Mutating a minibinder against a Knr4/Smi1-like protein

The target is a Knr4/Smi1-like domain-containing protein from a Gammaproteobacteria bacterium.

Target sequence: MARPPVDEAEIERLRKQARKYSGCELPDELLEMLRNGEDGINSAVSPGFRLWSIEELTRGKDHAIEIDGFLMFASDDTGSTWGINAVTGEVLVFAPTAVFTSVAPSFAAFRAQLCC

Starting binder: SPSPGYSFADRIDLLDAGRADEATLRYIVAFLVQAAPPEKLRSMSEEELVDKFMDQLERLAPSVKESPEVQRELRRIMREVIREVR

The predicted pose of the binder on its target:
């Protein structure tokens, strides 16, 4: 069954929330993925890796974007959380060991890794 | 501590349910402090940072607003982690 078209009002709400709470400009490449229905499971990245849907990103509570300085956008089966540094645009992962590690210098670079 | 598969969001759920142990609280706080913009960590006082992080957690886990004991424990852990990072 076809997914309903992405609601552009939700996209704009997400942009506003990201700026207000995380201080982050949403990357155009992330928005393009959401518009294309590319959210969801991608185990090629990490076991159980899941890019969060627009609904998950905007609800806040379980997949919060309300972290100042860091926009969360994905999780995996190890309990790691993936996100964007609001100041640098770098993609980082917060491991179960409570340490951030670098994944890619930008979301565009991260997305390019997914396409390979 | 819970299984290695516990995410940040799962830990926030435990906090909101009043079921977060100290290790869970420390994981959550470590996330917030390390995520924070470096300029704010340098320029804000410890009390300002603690108030900022408490405000964030009260939005993520609304039940925290209703538990002075949890608030007191979170503030204690926040001070410890801020001091370690600075």
């Amino acid at each position: 069954m076809a997914r309903p078209p992405v609601d552009e009002a939700e996209i704009e709400r997400l942009r506003k929330q990201a700026r207000k709470y995380s201080g982050c400009e949403l990357p155009d490449e992330l928005l393009e993925m959401l518009r294309n229905g590319e959210d969801g499971i991608n185990s090629a990245v990490s076991p159980g890796f899941r890019l969060w849907s627009i609904e998950e990103l905007t609800r806040g509570k379980d997949h919060a974007i309300e972290i100042d300085g860091f926009l969360m956008f994905a999780s995996d089966d190890t309990g790691s959380t993936w996100g964007i540094n609001a100041v640098t645009g770098e993609v980082l992962v917060f491991a179960p060991t409570a340490v951030f590690t670098s994944v890619a210098p930008s979301f565009a670079a991260f997305r390019a890794q997914l396409c390979c | 501590s819970p299984s290695p598969g516990y995410s940040f969001a799962d830990r926030i759920d435990l906090l909101d349910a009043g079921r977060a142990d100290e290790a869970t609280l420390r994981y959550i706080v470590a996330f917030l402090v390390q995520a924070a913009p470096p300029e704010k960590l340098r320029s804000m006082s410890e009390e300002e940072l603690v108030d900022k992080f408490m405000d964030q957690l009260e939005r993520l886990a609304p039940s925290v607003k209703e538990s002075p004991e949890v608030q007191r424990e979170l503030r204690r852990i926040m001070r410890e982690v801020i001091r370690e990072v600075r």

All structures here are modeled, and the effects on binding are estimates drawn from them that no experiment has tested.

Is it true that F8L+D13E+Y27Q+F31V in the binder would leave binding to the target unaffected?

Prediction: No, binding would drop sharply. In helix 2 of the binder, F31 lies against a hydrophobic patch made of target I67, F70, M72, F94 and F100, whereas the smaller valine reaches only target F94 and A98. Binder Y27 rests on target F94, P96 and A98 and hydrogen bonds to the A95 backbone; glutamine keeps none of this. In helix 1, F8L trades target I67 for F94, and position 13 makes no steady contact either way. The missing helix 2 rings are the likeliest cause, though no mutation is tested alone. The starting design remains the current lead.

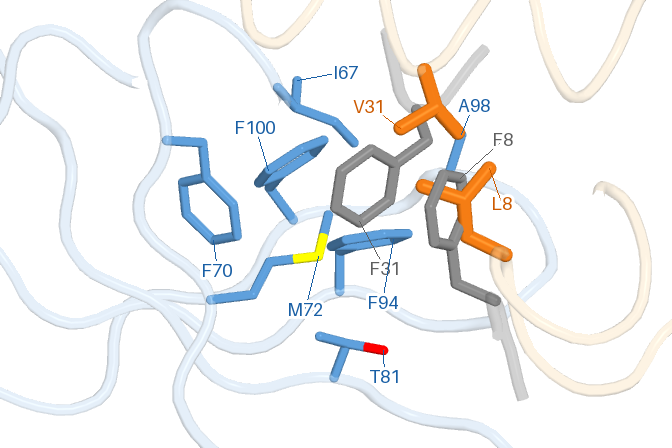
F31V and F8L near target I67, F70, M72, F94 and F100, with old side chains in gray, new ones in orange and target residues in blue. Only one of the repeated predictions is pictured each time, with dashes for its possible hydrogen bonds; the discussion ignores those that don't recur across predictions.

Would ordering A9P give us a better binder than we have now?

Prediction: Yes, a better binder. Alanine in helix 1 touches target D62, and proline keeps that contact while also reaching target W52. Next door, binder F8 gains a backbone hydrogen bond to target T81. Proline rings often sit well against aromatic side chains, and this one may also steady the nearby backbone. A9P is carried forward.

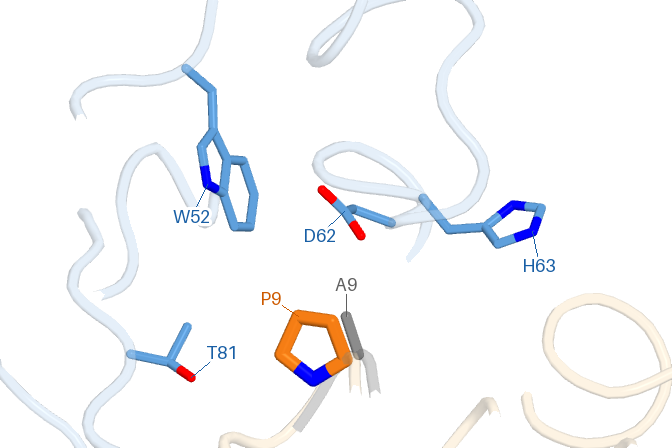
A9P with target W52, D62, H63 and T81.

Would S1T+P4L+P37I+L60Q make the binder better?

Prediction: Probably not; it looks worse. Binder L60, in helix 4, lies against target H63, E66 and I67. Glutamine exchanges that packing for a hydrogen bond to the backbone of target A64, plausibly a poor trade beside a hydrophobic patch. The loop mutation P37I keeps target G69 but leaves D68 for V87, while binder positions 1 and 4 have little or no contact. Any of these could contribute, and the current lead stands.

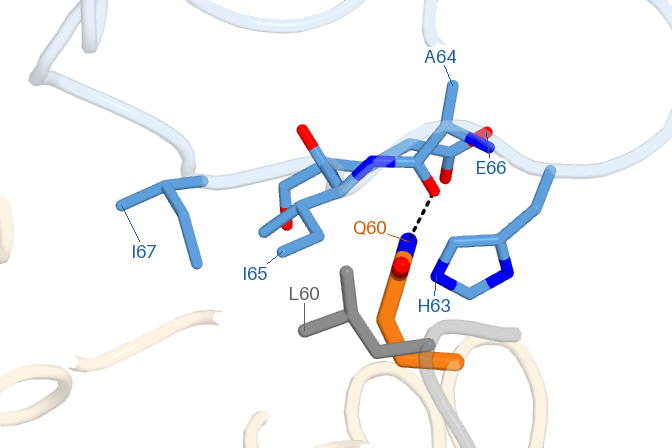
L60Q beside the target stretch from H63 to I67.

Is the Y6H+Y27R+R59Q variant the better binder here?

Prediction: No, it is expected to be far worse. Arginine at binder position 27 loses the tyrosine's packing around target F94 and P96, along with the hydrogen bond to the A95 backbone. A flexible, charged side chain seems a poor match for this largely nonpolar surface. Y6H gives up a faint touch on target G79, and R59Q now meets target I65. The binder also adopts a different pose, so these changes cannot be read as purely local. None is kept.

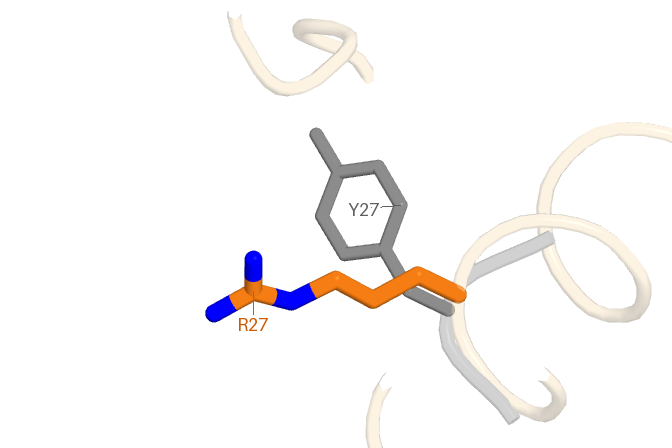
Y27R, with the old binder laid onto the new pose and no target residue near enough to draw.

In what direction, if any, would P4N+F31W+Q56Y+L60Q move binding to the target?

Prediction: Downward, and a long way. Tryptophan at binder position 31 still meets most of the hydrophobic patch but misses target I67. In helix 4, Q56Y moves its hydrogen bond from the backbone of target E66 to that of A64, and L60Q swaps its packing for a hydrogen bond to target H63. Binder N4 has no steady contact, and binder S7, F8 and P9 lose target G79, I67 and D62, respectively. Perhaps the larger rings disturb how the binder sits, though L60Q may share the blame. We keep the current lead.

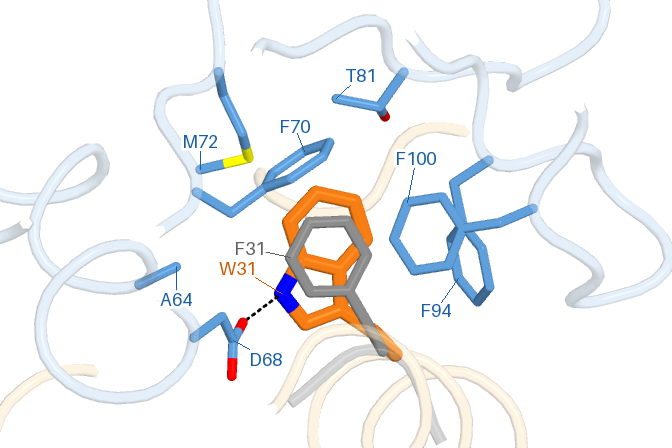
F31W among target F70, M72, F94 and F100.

Is it true that G5L+F8W+A30L+R59K would leave binding unaffected?

Prediction: No, binding would drop. F8W preserves packing against target I67 and M72 but loses the backbone hydrogen bond to T81. A30L presses on target A98, which alanine only grazes, and nearby binder Y27 loses its hold on target A95. G5L and R59K shed only marginal contacts. Extra bulk at binder positions 8 and 30 may pull hydrogen-bonding partners apart. The set is discarded.

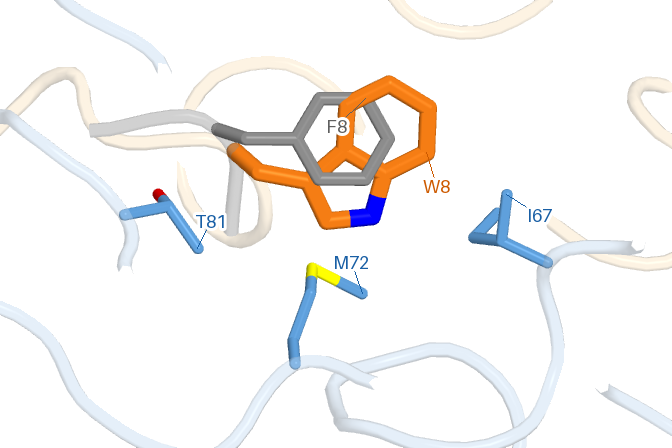
F8W with target I67, M72 and T81.

Would ordering S7N+K52H+V81Y get us a better binder than the current lead?

Prediction: Yes, a better one. In helix 4, K52H replaces a salt bridge to target D68 with a hydrogen bond while still resting against it, and binder Q56 gains a hydrogen bond to the backbone of that same aspartate. In the opening loop, S7N keeps its contact with target G79, and V81Y in helix 6 makes no steady contact. A better polar fit around target D68 is a reasonable guess, but this round cannot assign credit. All three mutations join A9P in the current lead.

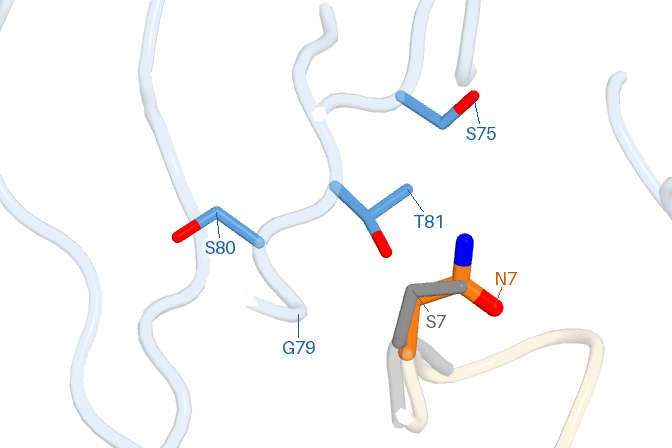
S7N near target S75, G79, S80 and T81.

Would F8H+I12M+Y27T+F31Y improve the binder?

Prediction: Probably not; it looks far worse. The variant cannot be placed reliably on the target, so we can reason only from the old contacts. Binder F8 and F31 share target I67 and M72, and both become more polar. Y27T removes the ring that lies on target F94 and P96, and I12M alters the side chain touching target H63. Disturbing so much nonpolar packing at once probably costs too much. The current lead is unchanged.

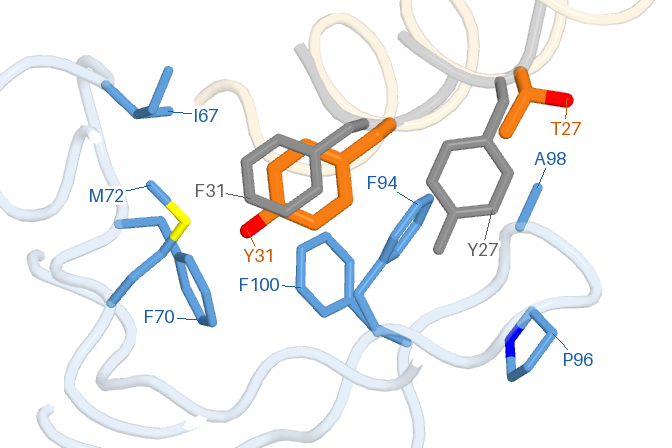
F31Y and Y27T, with the variant laid onto the earlier design's pose, near target I67, F70, M72, F94, P96 and F100.

Is the A17R+E22L+A36L+L60M variant the better binder here?

Prediction: Yes, it is expected to be better. In the loop after helix 2, A36L turns a glancing contact with target D68 into steady packing, and neighboring binder P37 picks up target V87. L60M keeps target H63, E66 and I67, as suits a flexible, nonpolar replacement for leucine. A17R and E22L have no steady target contacts. The fuller loop packing may explain the gain, although nothing isolates it. All four mutations enter the current lead.

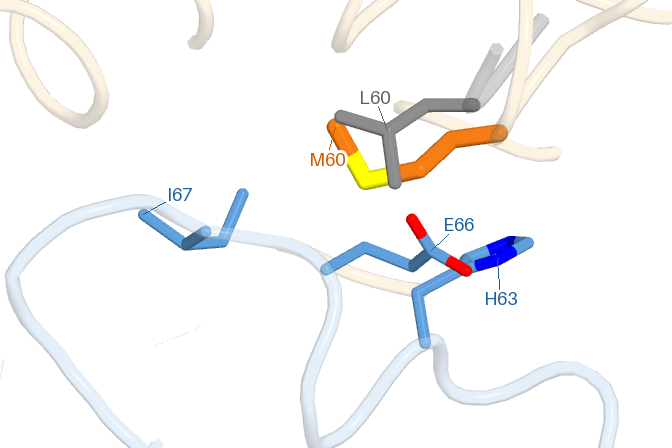
L60M against target H63, E66 and I67.

In what direction, if any, would F8T+L32Y+Q34L move binding?

Prediction: Steeply downward. Threonine at binder position 8 retains the backbone hydrogen bond to target T81 but no longer covers I67 and M72. In helix 2, Q34L still touches target F100, yet a leucine side chain cannot hydrogen bond to the A98 backbone as glutamine does. L32Y stays on target I67. The pose shifts, and binder I12 and M60 both lose target H63. Lost packing and lost hydrogen bonding probably add up, and the variant is dropped.

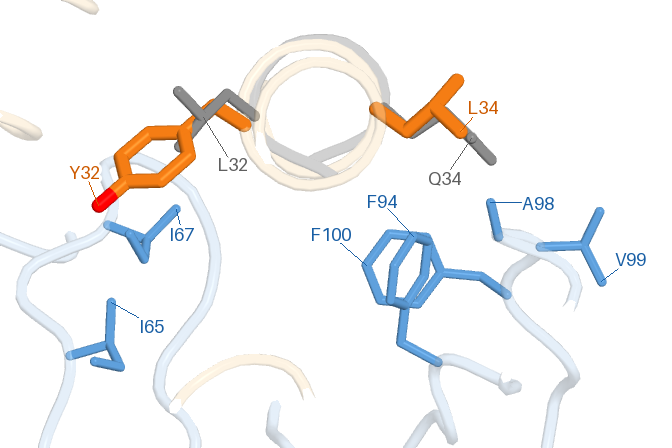
Q34L and L32Y with target I65, I67, A98 and F100.

Is it true that P4A+F8V+Q56E would leave binding to the target unaffected?

Prediction: Yes, essentially unaffected. Valine at binder position 8 gives up target I67 but nestles against M72, T81 and F94, with the backbone hydrogen bond intact. In this combination, then, the position does not need a ring. Q56E keeps a hydrogen bond to the backbone of target D68, and P4A stays at the fringe. Binder R59 loses its salt bridge to target E66, with no net cost apparent. Without a gain, the current lead stays.

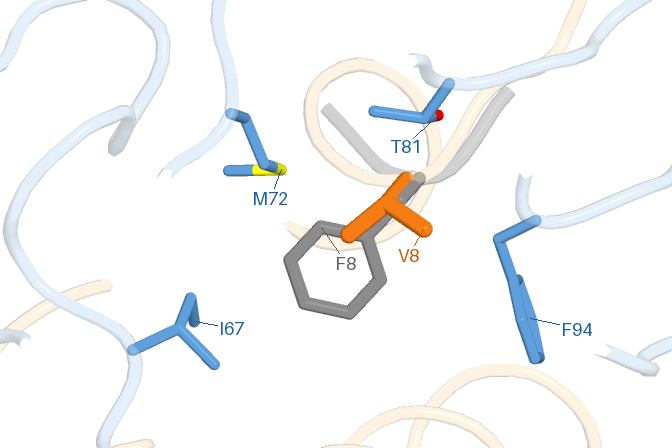
F8V with target I67, M72, T81 and F94.

Would ordering A35N give us a better binder than we have now?

Prediction: No, a much worse binder. Binder A35, in helix 2, sets its methyl group against target F100. Asparagine meets target I67 and F70 instead, and binder M60 loses target H63 and E66. Here a single mutation is responsible. The likely reason is that a larger, polar side chain is wedged into a tight hydrophobic space. Alanine is retained.

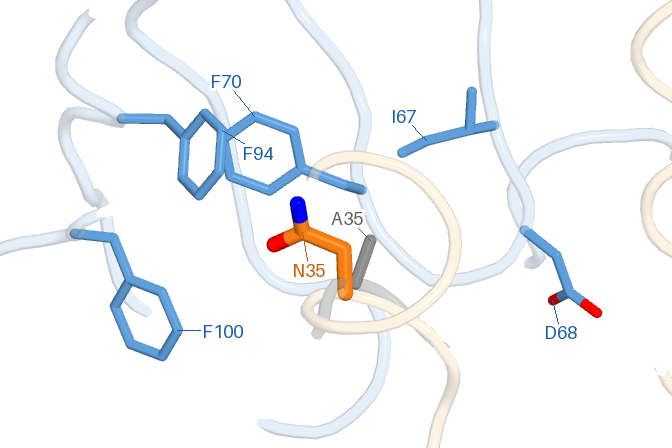
A35N near target I67, F70, F94 and F100.

Would P9A make the binder better?

Prediction: Probably not; it looks unchanged. Returning to alanine keeps target D62 but removes the contact with target W52 and the backbone hydrogen bond from binder F8 to target T81. These are the very interactions that accompany the gain in round two, so the contacts do not explain the tie. Proline may matter less now that other mutations are present. It stays in the current lead.

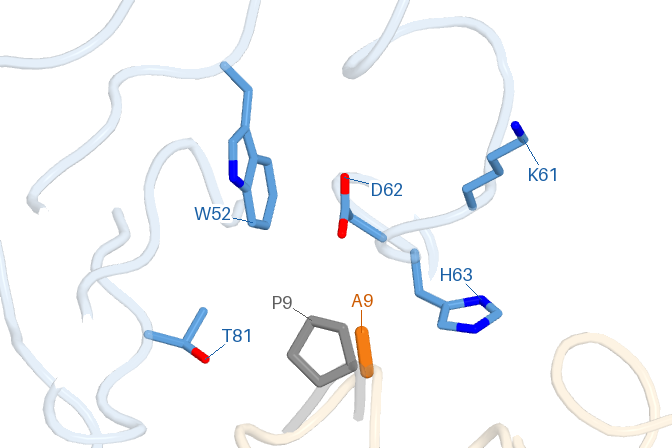
P9A with target W52, D62 and T81.

Is the A30L+A35L+R59Y variant the better binder here?

Prediction: No, it comes out far worse. The new helix 2 leucines do find partners, A30L on target A98 and A35L on target F70 and F100. However, binder P9, I12 and F31 lose target D62, H63 and M72, respectively, as though the added bulk props the surfaces apart. R59Y keeps target Y21 but forfeits the salt bridge to E66. Taken with A35N, this suggests that size matters at binder position 35, though the other mutations may contribute. Nothing is carried forward.

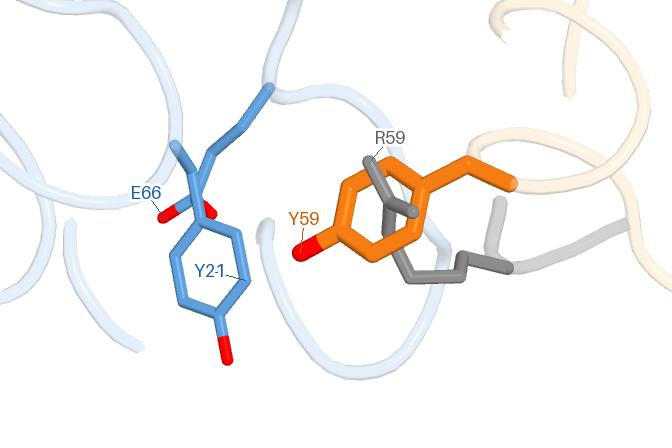
R59Y beside target Y21 and E66.

In what direction, if any, would S3H+K40R+Q56L move binding to the target?

Prediction: Downward. Q56L removes the side chain that hydrogen bonds to the backbone of target D68, leaving a leucine that only brushes the surface. In helix 3, K40R keeps the salt bridge to target D68 but loses the packing. Binder R59 lets go of target Y21 and E66, and binder position 3 has no steady contact. A looser fit around the aspartate is a plausible cause. The current lead holds.

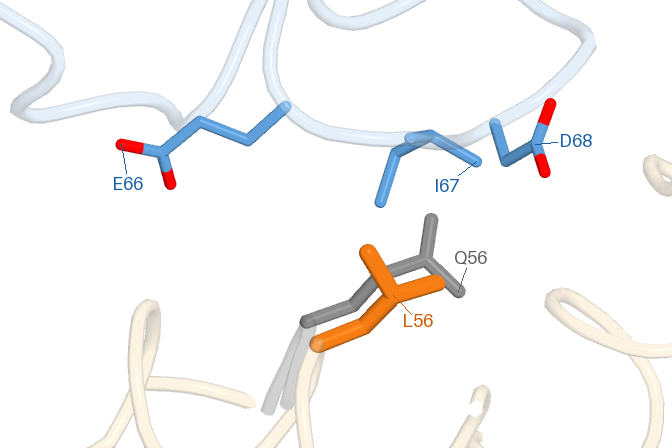
Q56L with target E66, I67 and D68.

Is it true that S3P+N7R+I12P+L36H would leave binding unaffected?

Prediction: No, binding would fall greatly. No trustworthy arrangement of the complex emerges, so the new contacts are unknown. In the current lead, binder N7, I12 and L36 touch target G79, H63 and D68, respectively, while binder S3 has no steady partner. I12P is a natural suspect, because it lies deeper in helix 1 than P9, where proline is more likely to disrupt the helix. The variant is set aside.

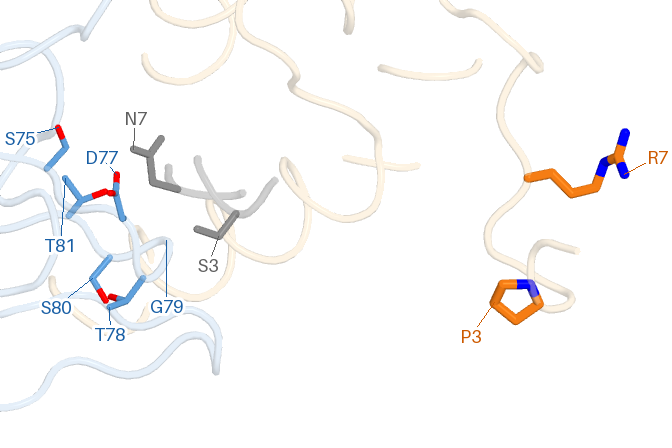
N7R and S3P, with the variant laid onto the earlier design's pose, near target S75 and D77 through T81.

The best design overall carries S7N+A9P+A17R+E22L+A36L+K52H+L60M+V81Y. It is predicted to bind far better than the starting design, and its interface is modeled with confidence.

Final binder: SPSPGYNFPDRIDLLDRGRADLATLRYIVAFLVQALPPEKLRSMSEEELVDHFMDQLERMAPSVKESPEVQRELRRIMREYIREVR

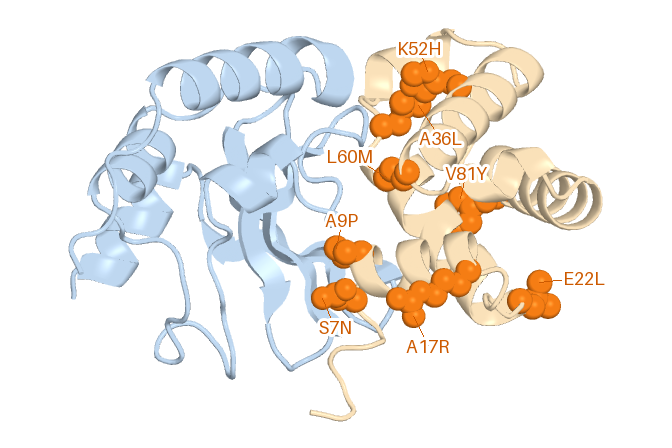
The whole final complex, with the target in pale blue, the binder in pale orange and side chains that differ from the start as orange spheres.

So what does this target want from a binder? The predictions favor close nonpolar cover of target I67, F70, M72, F94 and F100, chiefly from binder helix 2. That means phenylalanine at 31, a small alanine at 35 and probably at 30, and Y27 and Q34 to combine packing with hydrogen bonds to the target backbone. Around them, the favored binder has phenylalanine or possibly valine at 8 and a nonpolar leucine or methionine at 60. Proline at 9 helps in the starting design but appears dispensable later. Target D68 is best surrounded by both packing and polar partners: binder L36, P37, K40, H52 and a hydrogen-bonding glutamine or glutamate at 56.

The predictions disfavor replacing binder Y27 or F31, enlarging A30 or A35, putting glutamine at 60, losing the side-chain hydrogen bonds at 34 and 56, and placing proline at 12. Among these warnings only A35N rests on a single mutation; the rest are inferred from mutations made together.